Scientist: The target is a short chain dehydrogenase from leotiomyceta: MPMKRFQLMQSVNPEGLYGCVQACLPYLQQNESGRGRIITISPLIYSRCLRGKTAYAMGKSGMSALTMGLAMDFERERRTDMAITSLWPAAAIDSAATQGPQTDRSQLRVPTIFSDAVLAILKAPANVVNGHCLLDEDFLRDHAGIHDFTKYALVSGTTPRRIMPAKKPDLTVEEQADEGTRMDSTQIRAAKL

The starting nanobody, numbered sequentially along its chain, is: EVQLLESGGGEVQPGGSLRLSCAASGFTFSDYAMHWYRQAPGKQREWVSTIDFDGDTHYAESVKGRFTISRDNAKNTLYLQMSSLRAEDTAVYYCARLGKYFRLGYVWGQGTLVTVKP

Predicted starting complex, target first:
Amino acid sequence: MPMKRFQLMQSVNPEGLYGCVQACLPYLQQNESGRGRIITISPLIYSRCLRGKTAYAMGKSGMSALTMGLAMDFERERRTDMAITSLWPAAAIDSAATQGPQTDRSQLRVPTIFSDAVLAILKAPANVVNGHCLLDEDFLRDHAGIHDFTKYALVSGTTPRRIMPAKKPDLTVEEQADEGTRMDSTQIRAAKL
Amino acid sequence: EVQLLESGGGEVQPGGSLRLSCAASGFTFSDYAMHWYRQAPGKQREWVSTIDFDGDTHYAESVKGRFTISRDNAKNTLYLQMSSLRAEDTAVYYCARLGKYFRLGYVWGQGTLVTVKP
């Protein structure tokens, strides 16, 4: 892949998100309700869906890293009114991105599953969704009690396959003293990396 | 530590009733959707019912009209009122909550056995 093409992908997805967050965050923190919500459109970091899309996946994974990192900052700064959450489709959705000639429409869902998940995230308490990298189907099941997803199939009677994992690894580790502290990586510190 | 402790299981005749309880601790109970699942011998664990943080309820088709899920946020307790019990309702019943950061799936209780005598 040409370096220029790689650089373009990174400027659109992760750099674009960082810029939007940087510009908007002060206003989100000052709103009258005291509640700010950021939803990023990015996949689980440990997704296996990298085949043929490594540069795209690197950019999207960077957006999920931003999501988790900013969420940890909110927690450490006791911003219980704030949440940042990533959301990704569990199965492919009928959209501009899925309109190729090789697209099997029997494997697509209607976009309303994603918008329903967005609404559920916005209604949920901040501590429930902050720092989560969510899948639309899984959040609707786990938080809103939806267990019948056949209404979301684009073609009636089909069962669109999952493109994202149903199980996540257990990544539980003991919290470190510097976790959630903002760091300037240009200064040498005694890091436990 | 998040803990979920089910109780209220036992033996019952067909058509009978039982009330299951799940005592929750270690988290803000009122913020989470809570679920009941069950697992019959030799079968996969199956969803039974959900109550969300707003109190909206959802049921598997097999139990709709017979089971009622409820919660008492002041007591951090989830309930399942089971009526018109059938032999196919025999299972270990689990309460569950969505896991947090980097955790797999749900946090589960230890389960409580419900036996509907033939």

Colleague: Every structure and binding effect we discuss is predicted by computation, not measured.

Scientist: With the starting design as the reference, is the F53R variant a stronger binder?

Colleague: No, it is predicted to be weaker. The edit replaces an aromatic ring in CDR2 with a flexible, positively charged side chain. Neither design can be placed reliably on the target, so contacts cannot explain the loss.

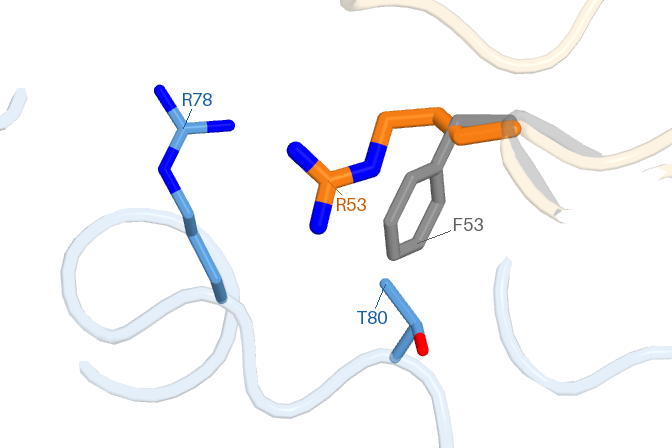
F53R near target R78 and T80, with the old binder overlaid on the new pose, the old side chain gray, the new one orange and target residues blue. Dashes in these pictures mark polar contacts in a single prediction; some don't hold up in repeat predictions, and the text doesn't count them.

Scientist: Would A33P+R103K tighten or loosen the grip on the target?

Colleague: Loosen it, the prediction says. Proline constrains the CDR1 backbone, while lysine keeps the positive charge in CDR3 with fewer hydrogen-bond donors. The binding mode remains uncertain, and neither edit can be blamed alone.

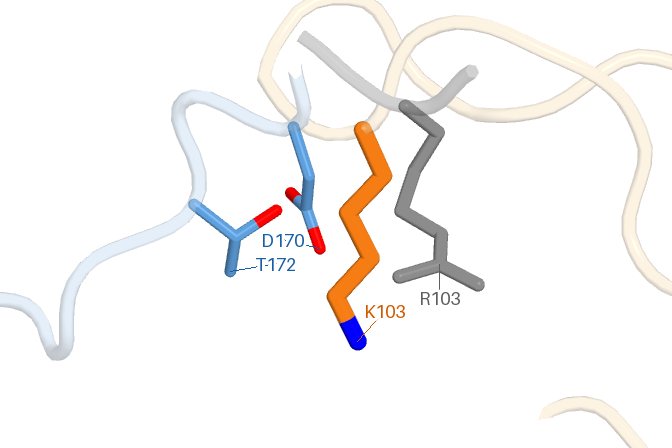
R103K with target D170 and T172.

Scientist: What is your best estimate for D31I+F53Y: does it strengthen, weaken or preserve binding?

Colleague: Weakens, by the computed estimate. CDR1 trades an acid for a branched hydrocarbon, and the CDR2 ring gains a hydroxyl. Again there is no dependable pose to interpret, and the starting design remains the reference.

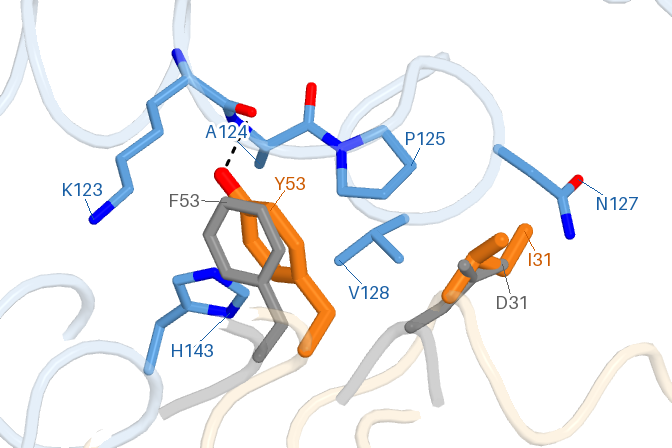
D31I+F53Y with target K123, A124, P125, N127, V128 and H143.

Scientist: Does F102L strengthen binding to the target?

Colleague: Yes, it strengthens predicted binding. The nanobody now takes up a well-defined pose, with its L102 in CDR3 resting against target M72. Leucine is still hydrophobic but smaller than phenylalanine, so it may fit more easily beside the methionine, though the old ring's contacts are unknown. This variant becomes the reference.

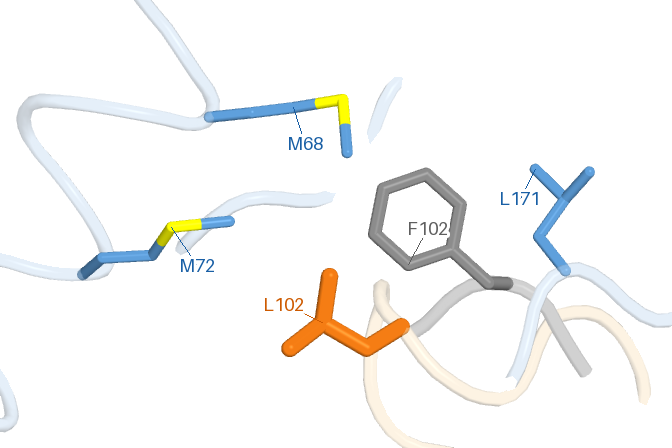
F102L with target M68, M72 and L171.

Scientist: How would you classify Y32F for affinity: enhancing, neutral or detrimental?

Colleague: Strongly detrimental, as modelled. In the reference, Y32 of CDR1 hydrogen-bonds to target N127 and lies against target V128. Phenylalanine keeps the ring but lacks the hydroxyl, and the pose becomes uncertain. That suggests the hydrogen bond helps hold this arrangement together.

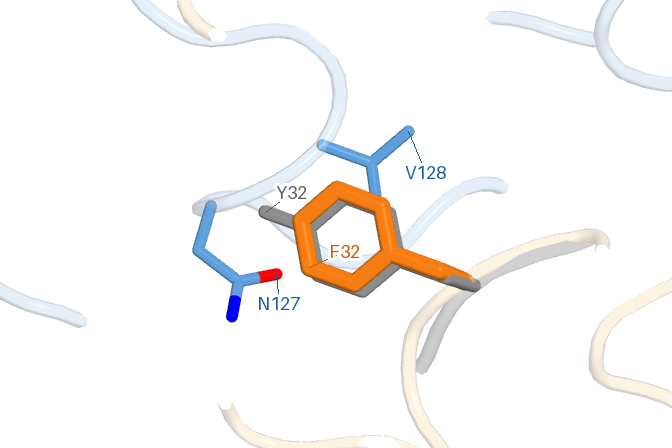
Y32F with target N127 and V128.

Scientist: Is the Y32M variant a stronger binder than the reference?

Colleague: No, it is predicted to be far weaker, with no reliable placement. Methionine could offer target V128 a hydrophobic partner, but it has neither the ring nor the hydroxyl. Hydrophobic character alone seems insufficient here, and the reference keeps its tyrosine.

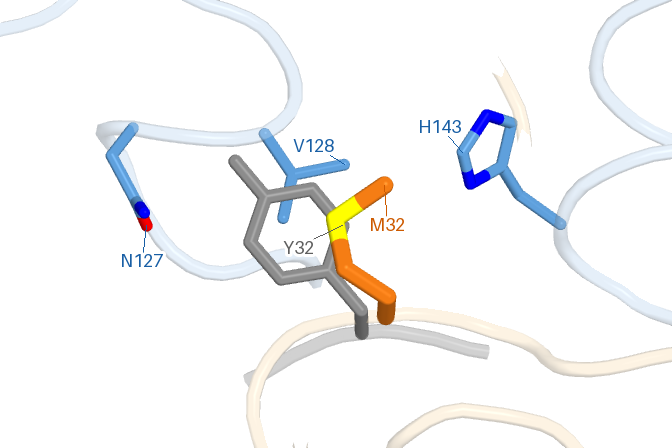
Y32M with target N127, V128 and H143.

Scientist: Would D31M+L104W tighten or loosen the grip?

Colleague: Loosen it greatly, by prediction. Binder D31 touches target P125 and N127 and hydrogen-bonds to the latter, while binder L104 nestles against target K168, P169 and L171. The variant has no settled pose. Methionine may forfeit the hydrogen bond, or tryptophan may crowd CDR3, but this trial cannot separate the two.

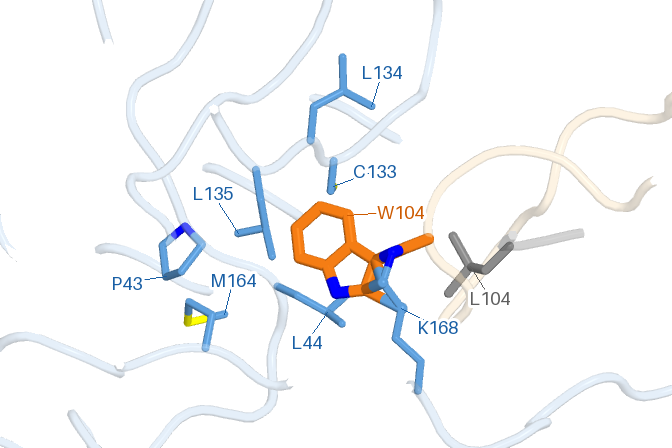
L104W with target P43, L44, C133, L134, L135, M164 and K168.

Scientist: By your best estimate, does D52F strengthen, weaken or preserve binding?

Colleague: It weakens predicted binding substantially. D52 in CDR2 only grazes target H143, and with phenylalanine there the nanobody loses its defined placement. With so little contact to give up, the likelier trouble is that a large ring does not fit.

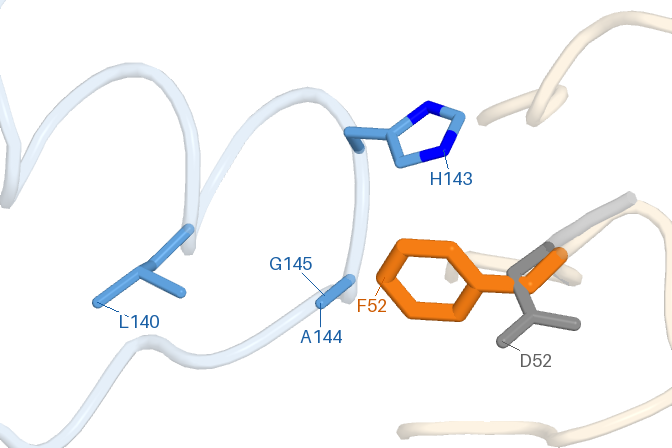
D52F with target L140, H143, A144 and G145, the variant overlaid on the earlier pose.

Scientist: Does H35Y strengthen binding?

Colleague: No, modelled binding gets much weaker. H35 in CDR1 sits against target D142 and hydrogen-bonds to its backbone. Such a bond demands a particular distance and angle, which the longer tyrosine probably cannot match. The variant gives no trustworthy pose, so the reference still carries only F102L.

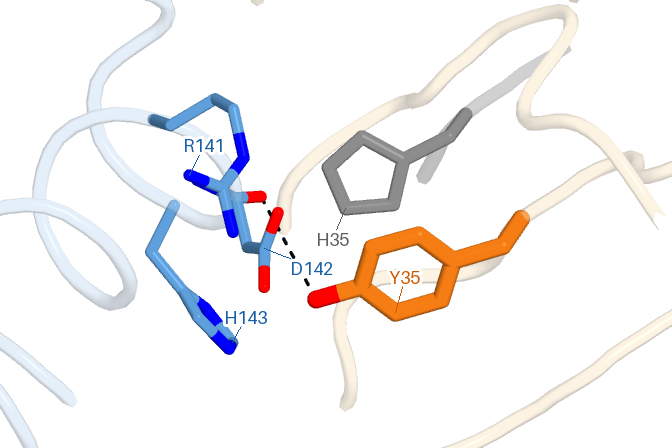
H35Y with target R141, D142 and H143.

Scientist: Is D52T enhancing, neutral or detrimental for affinity?

Colleague: Enhancing, by a large predicted margin. Where the aspartate merely brushes target H143, threonine packs against target A144, and binder L98 gains contact with target D142. A small, uncharged side chain with a methyl group plausibly suits the alanine surface. Phenylalanine also removes the charge, so size and shape appear to matter. D52T joins F102L in the reference.

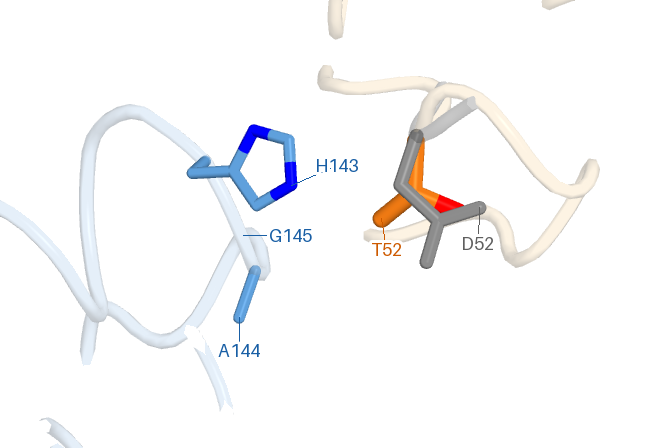
D52T with target H143, A144 and G145.

Scientist: Is the L104F variant a stronger binder than this reference?

Colleague: No, it is predicted to be about equivalent. Phenylalanine in CDR3 keeps the leucine's contacts with target K168, P169 and L171 and also reaches target L44. The patch accepts a ring, but the extra contact brings no evident benefit, and the edit is not kept.

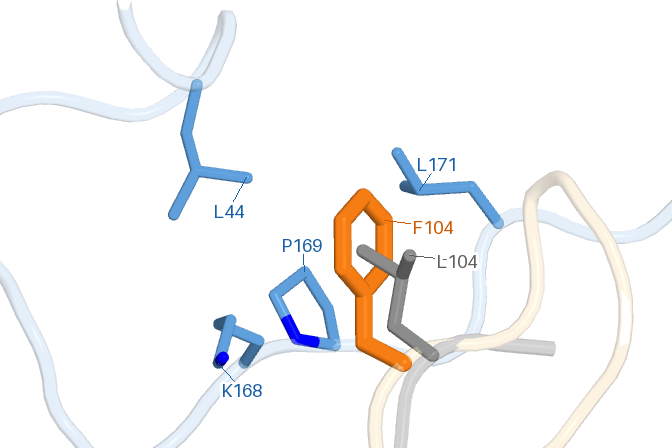
L104F with target L44, K168, P169 and L171.

Scientist: Would L104T+Y106D tighten or loosen the grip?

Colleague: Tighten it, according to the prediction, though the local contacts do not explain why. Binder T104 gives up the leucine's packing on target K168, P169 and L171 and finds no steady partner. Binder Y106 touches and hydrogen-bonds to target D142, whereas D106 puts a negative charge near that acid.

The pose also shifts. Binder F53 gains contact with target A124, binder H58 loses its hydrogen bond to the target G145 backbone, and binder L98 leaves target H132 and F139. The benefit may come from this overall repositioning, and neither CDR3 edit can take the credit alone. Both enter the reference.

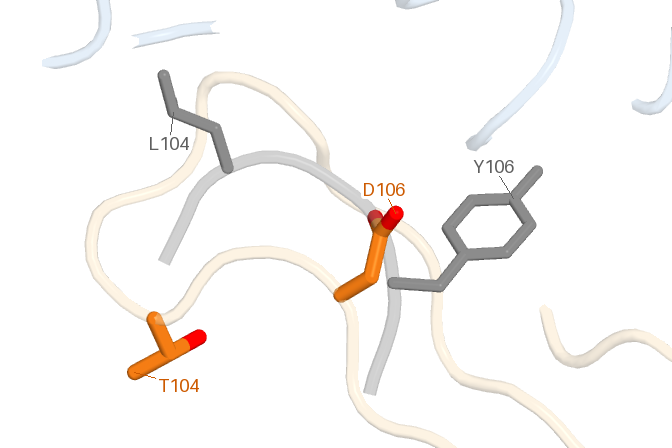
L104T+Y106D, with the old binder overlaid on the new pose and no target residue near enough to draw.

Scientist: Would you estimate that F53M+K100W strengthens, weakens or preserves binding?

Colleague: Weakens, by the computed estimate. Binder F53 spans target K123, A124, P125 and H143, while methionine retains only P125 and H143. In CDR3, K100 lies near the similarly charged target R141 but makes a backbone hydrogen bond to target D142. Tryptophan instead packs against target H132, L134, F139, D142 and H143, and binder D106 is no longer close to target D142. The lost ring coverage or backbone bond may outweigh these apparent gains. Neither edit is kept.

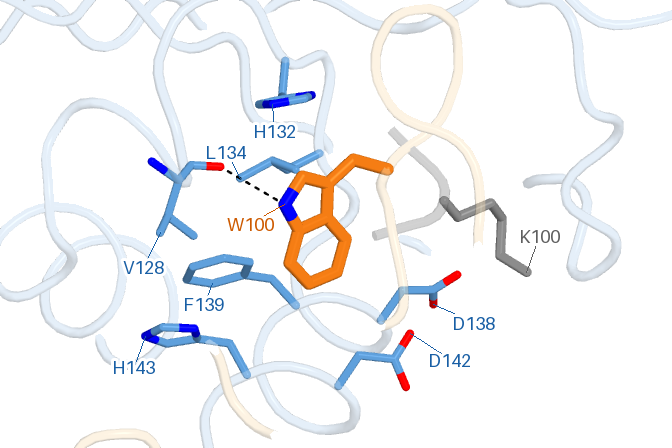
K100W with target H132, L134, F139, D142 and H143, the old binder overlaid on the new pose.

Scientist: Does Y32A strengthen binding?

Colleague: No, predicted binding stays about the same. Binder Y32 now touches target V128 without the earlier hydrogen bond to target N127, and alanine makes no lasting contact. Y32F and Y32M are edits to a reference that has that bond, which may explain why they cost so much more. The tyrosine stays.

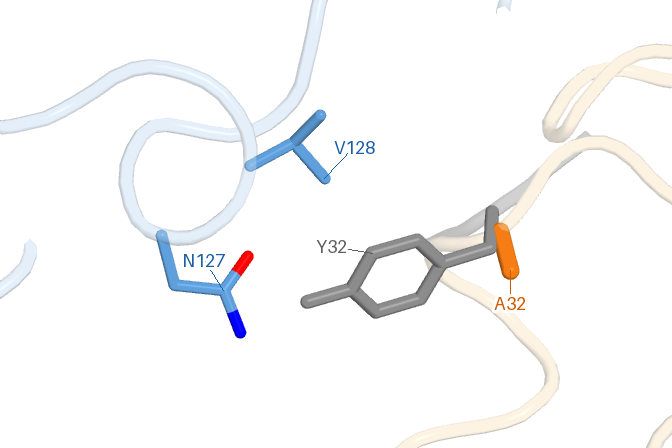
Y32A with target N127 and V128.

Scientist: How do you classify Y101I+L102K: enhancing, neutral or detrimental?

Colleague: Neutral for modelled affinity, despite quite different CDR3 contacts. Binder Y101 lies among target L44, L134, L135, D138 and K168 and hydrogen-bonds to the target P165 backbone, whereas isoleucine touches target V128. Binder L102 rests on target H132, whereas lysine forms a salt bridge with target E75, touches N127 and bonds through its backbone to H132.

Binder K100 also gains hydrogen bonds to target H132 and the P169 backbone, and binder D106 no longer sits near target D142. New polar contacts seem to offset the lost aromatic packing. The reference is unchanged.

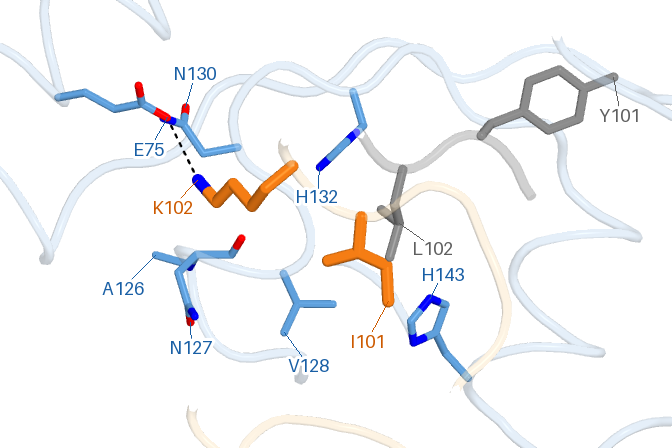
Y101I+L102K with target E75, N127, V128 and H132, the old binder overlaid on the new pose.

Scientist: Is the H58T variant a stronger binder than the reference?

Colleague: No, roughly equivalent in the prediction. H58 in CDR2 hydrogen-bonds to the target A144 backbone and touches G145, while threonine bonds to the G145 backbone. One backbone bond apparently substitutes for another, and the reference retains histidine.

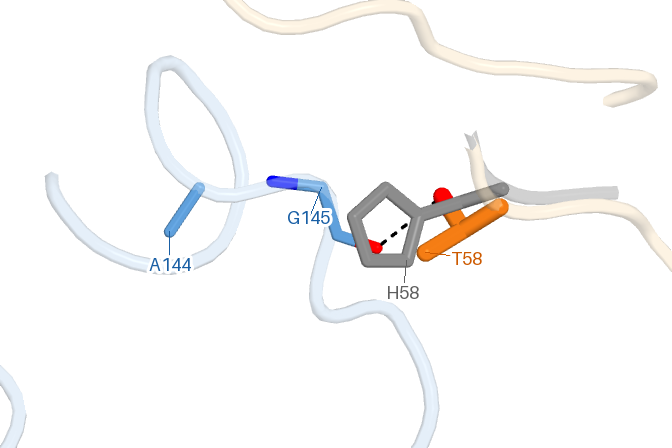
H58T with target A144 and G145.

Scientist: Would D31S tighten or loosen the grip?

Colleague: Likely neither, as computed. Serine in CDR1 touches target P125 and hydrogen-bonds to target N127, just as aspartate does. This suggests a small polar group is enough, with or without the charge. The edit is not carried forward.

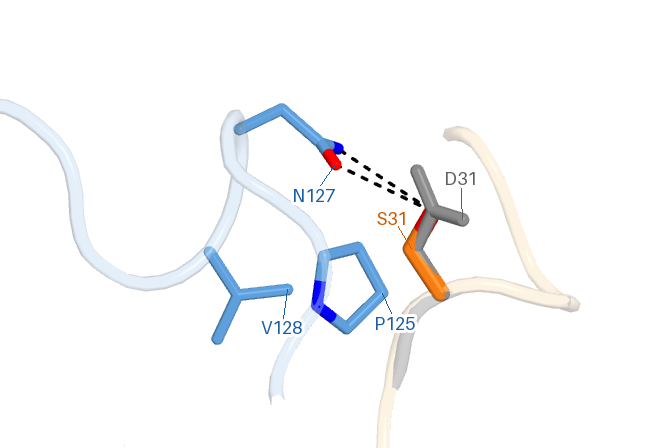
D31S with target P125, N127 and V128.

Scientist: Which design ranks best overall?

Colleague: The one carrying D52T+F102L+L104T+Y106D. It is predicted to bind far better than the start, with a confidently modelled interface: EVQLLESGGGEVQPGGSLRLSCAASGFTFSDYAMHWYRQAPGKQREWVSTITFDGDTHYAESVKGRFTISRDNAKNTLYLQMSSLRAEDTAVYYCARLGKYLRTGDVWGQGTLVTVKP

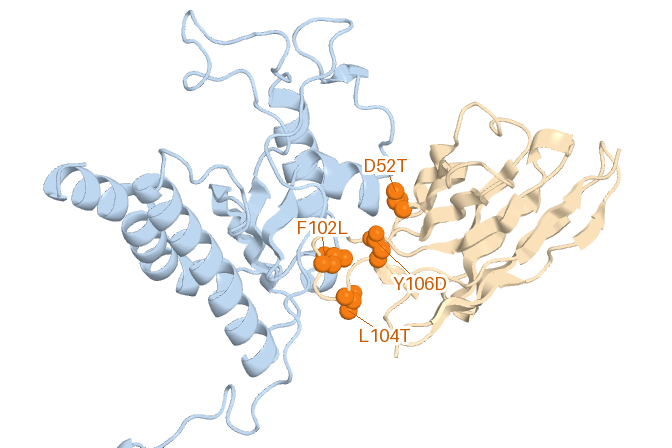
The whole final complex, with the target pale blue, the binder pale orange and the side chains of D52T+F102L+L104T+Y106D as orange spheres.

Scientist: What does this target want from a binder?

Colleague: The predictions favor a close fit along target D142 to H147. Binder H35, L98 and the K100 backbone meet D142, while binder A33, T52, T50 and W47 cover target H143, A144, G145 and H147 respectively. The clearest preferences there are for small, uncharged threonine at binder position 52 and histidine over tyrosine at 35. At 58, either histidine or threonine can bond to the target backbone.

Around target K123 to V128, they favor a small hydrogen-bonding residue at binder position 31 and probably phenylalanine at 53. Binder Y32 appears to matter when it bonds to target N127. In CDR3, leucine is preferred to phenylalanine at 102, and Y101 packs broadly, although I101 with K102 does about as well. Binder T104 and D106 are supported only as a pair.

The predictions argue against large rings at binder positions 35 and 52, and against removing a hydrogen bond that a pose seems to depend on. Added hydrophobic contact alone is no assurance of better predicted binding, so each position needs judging afresh when the pose moves.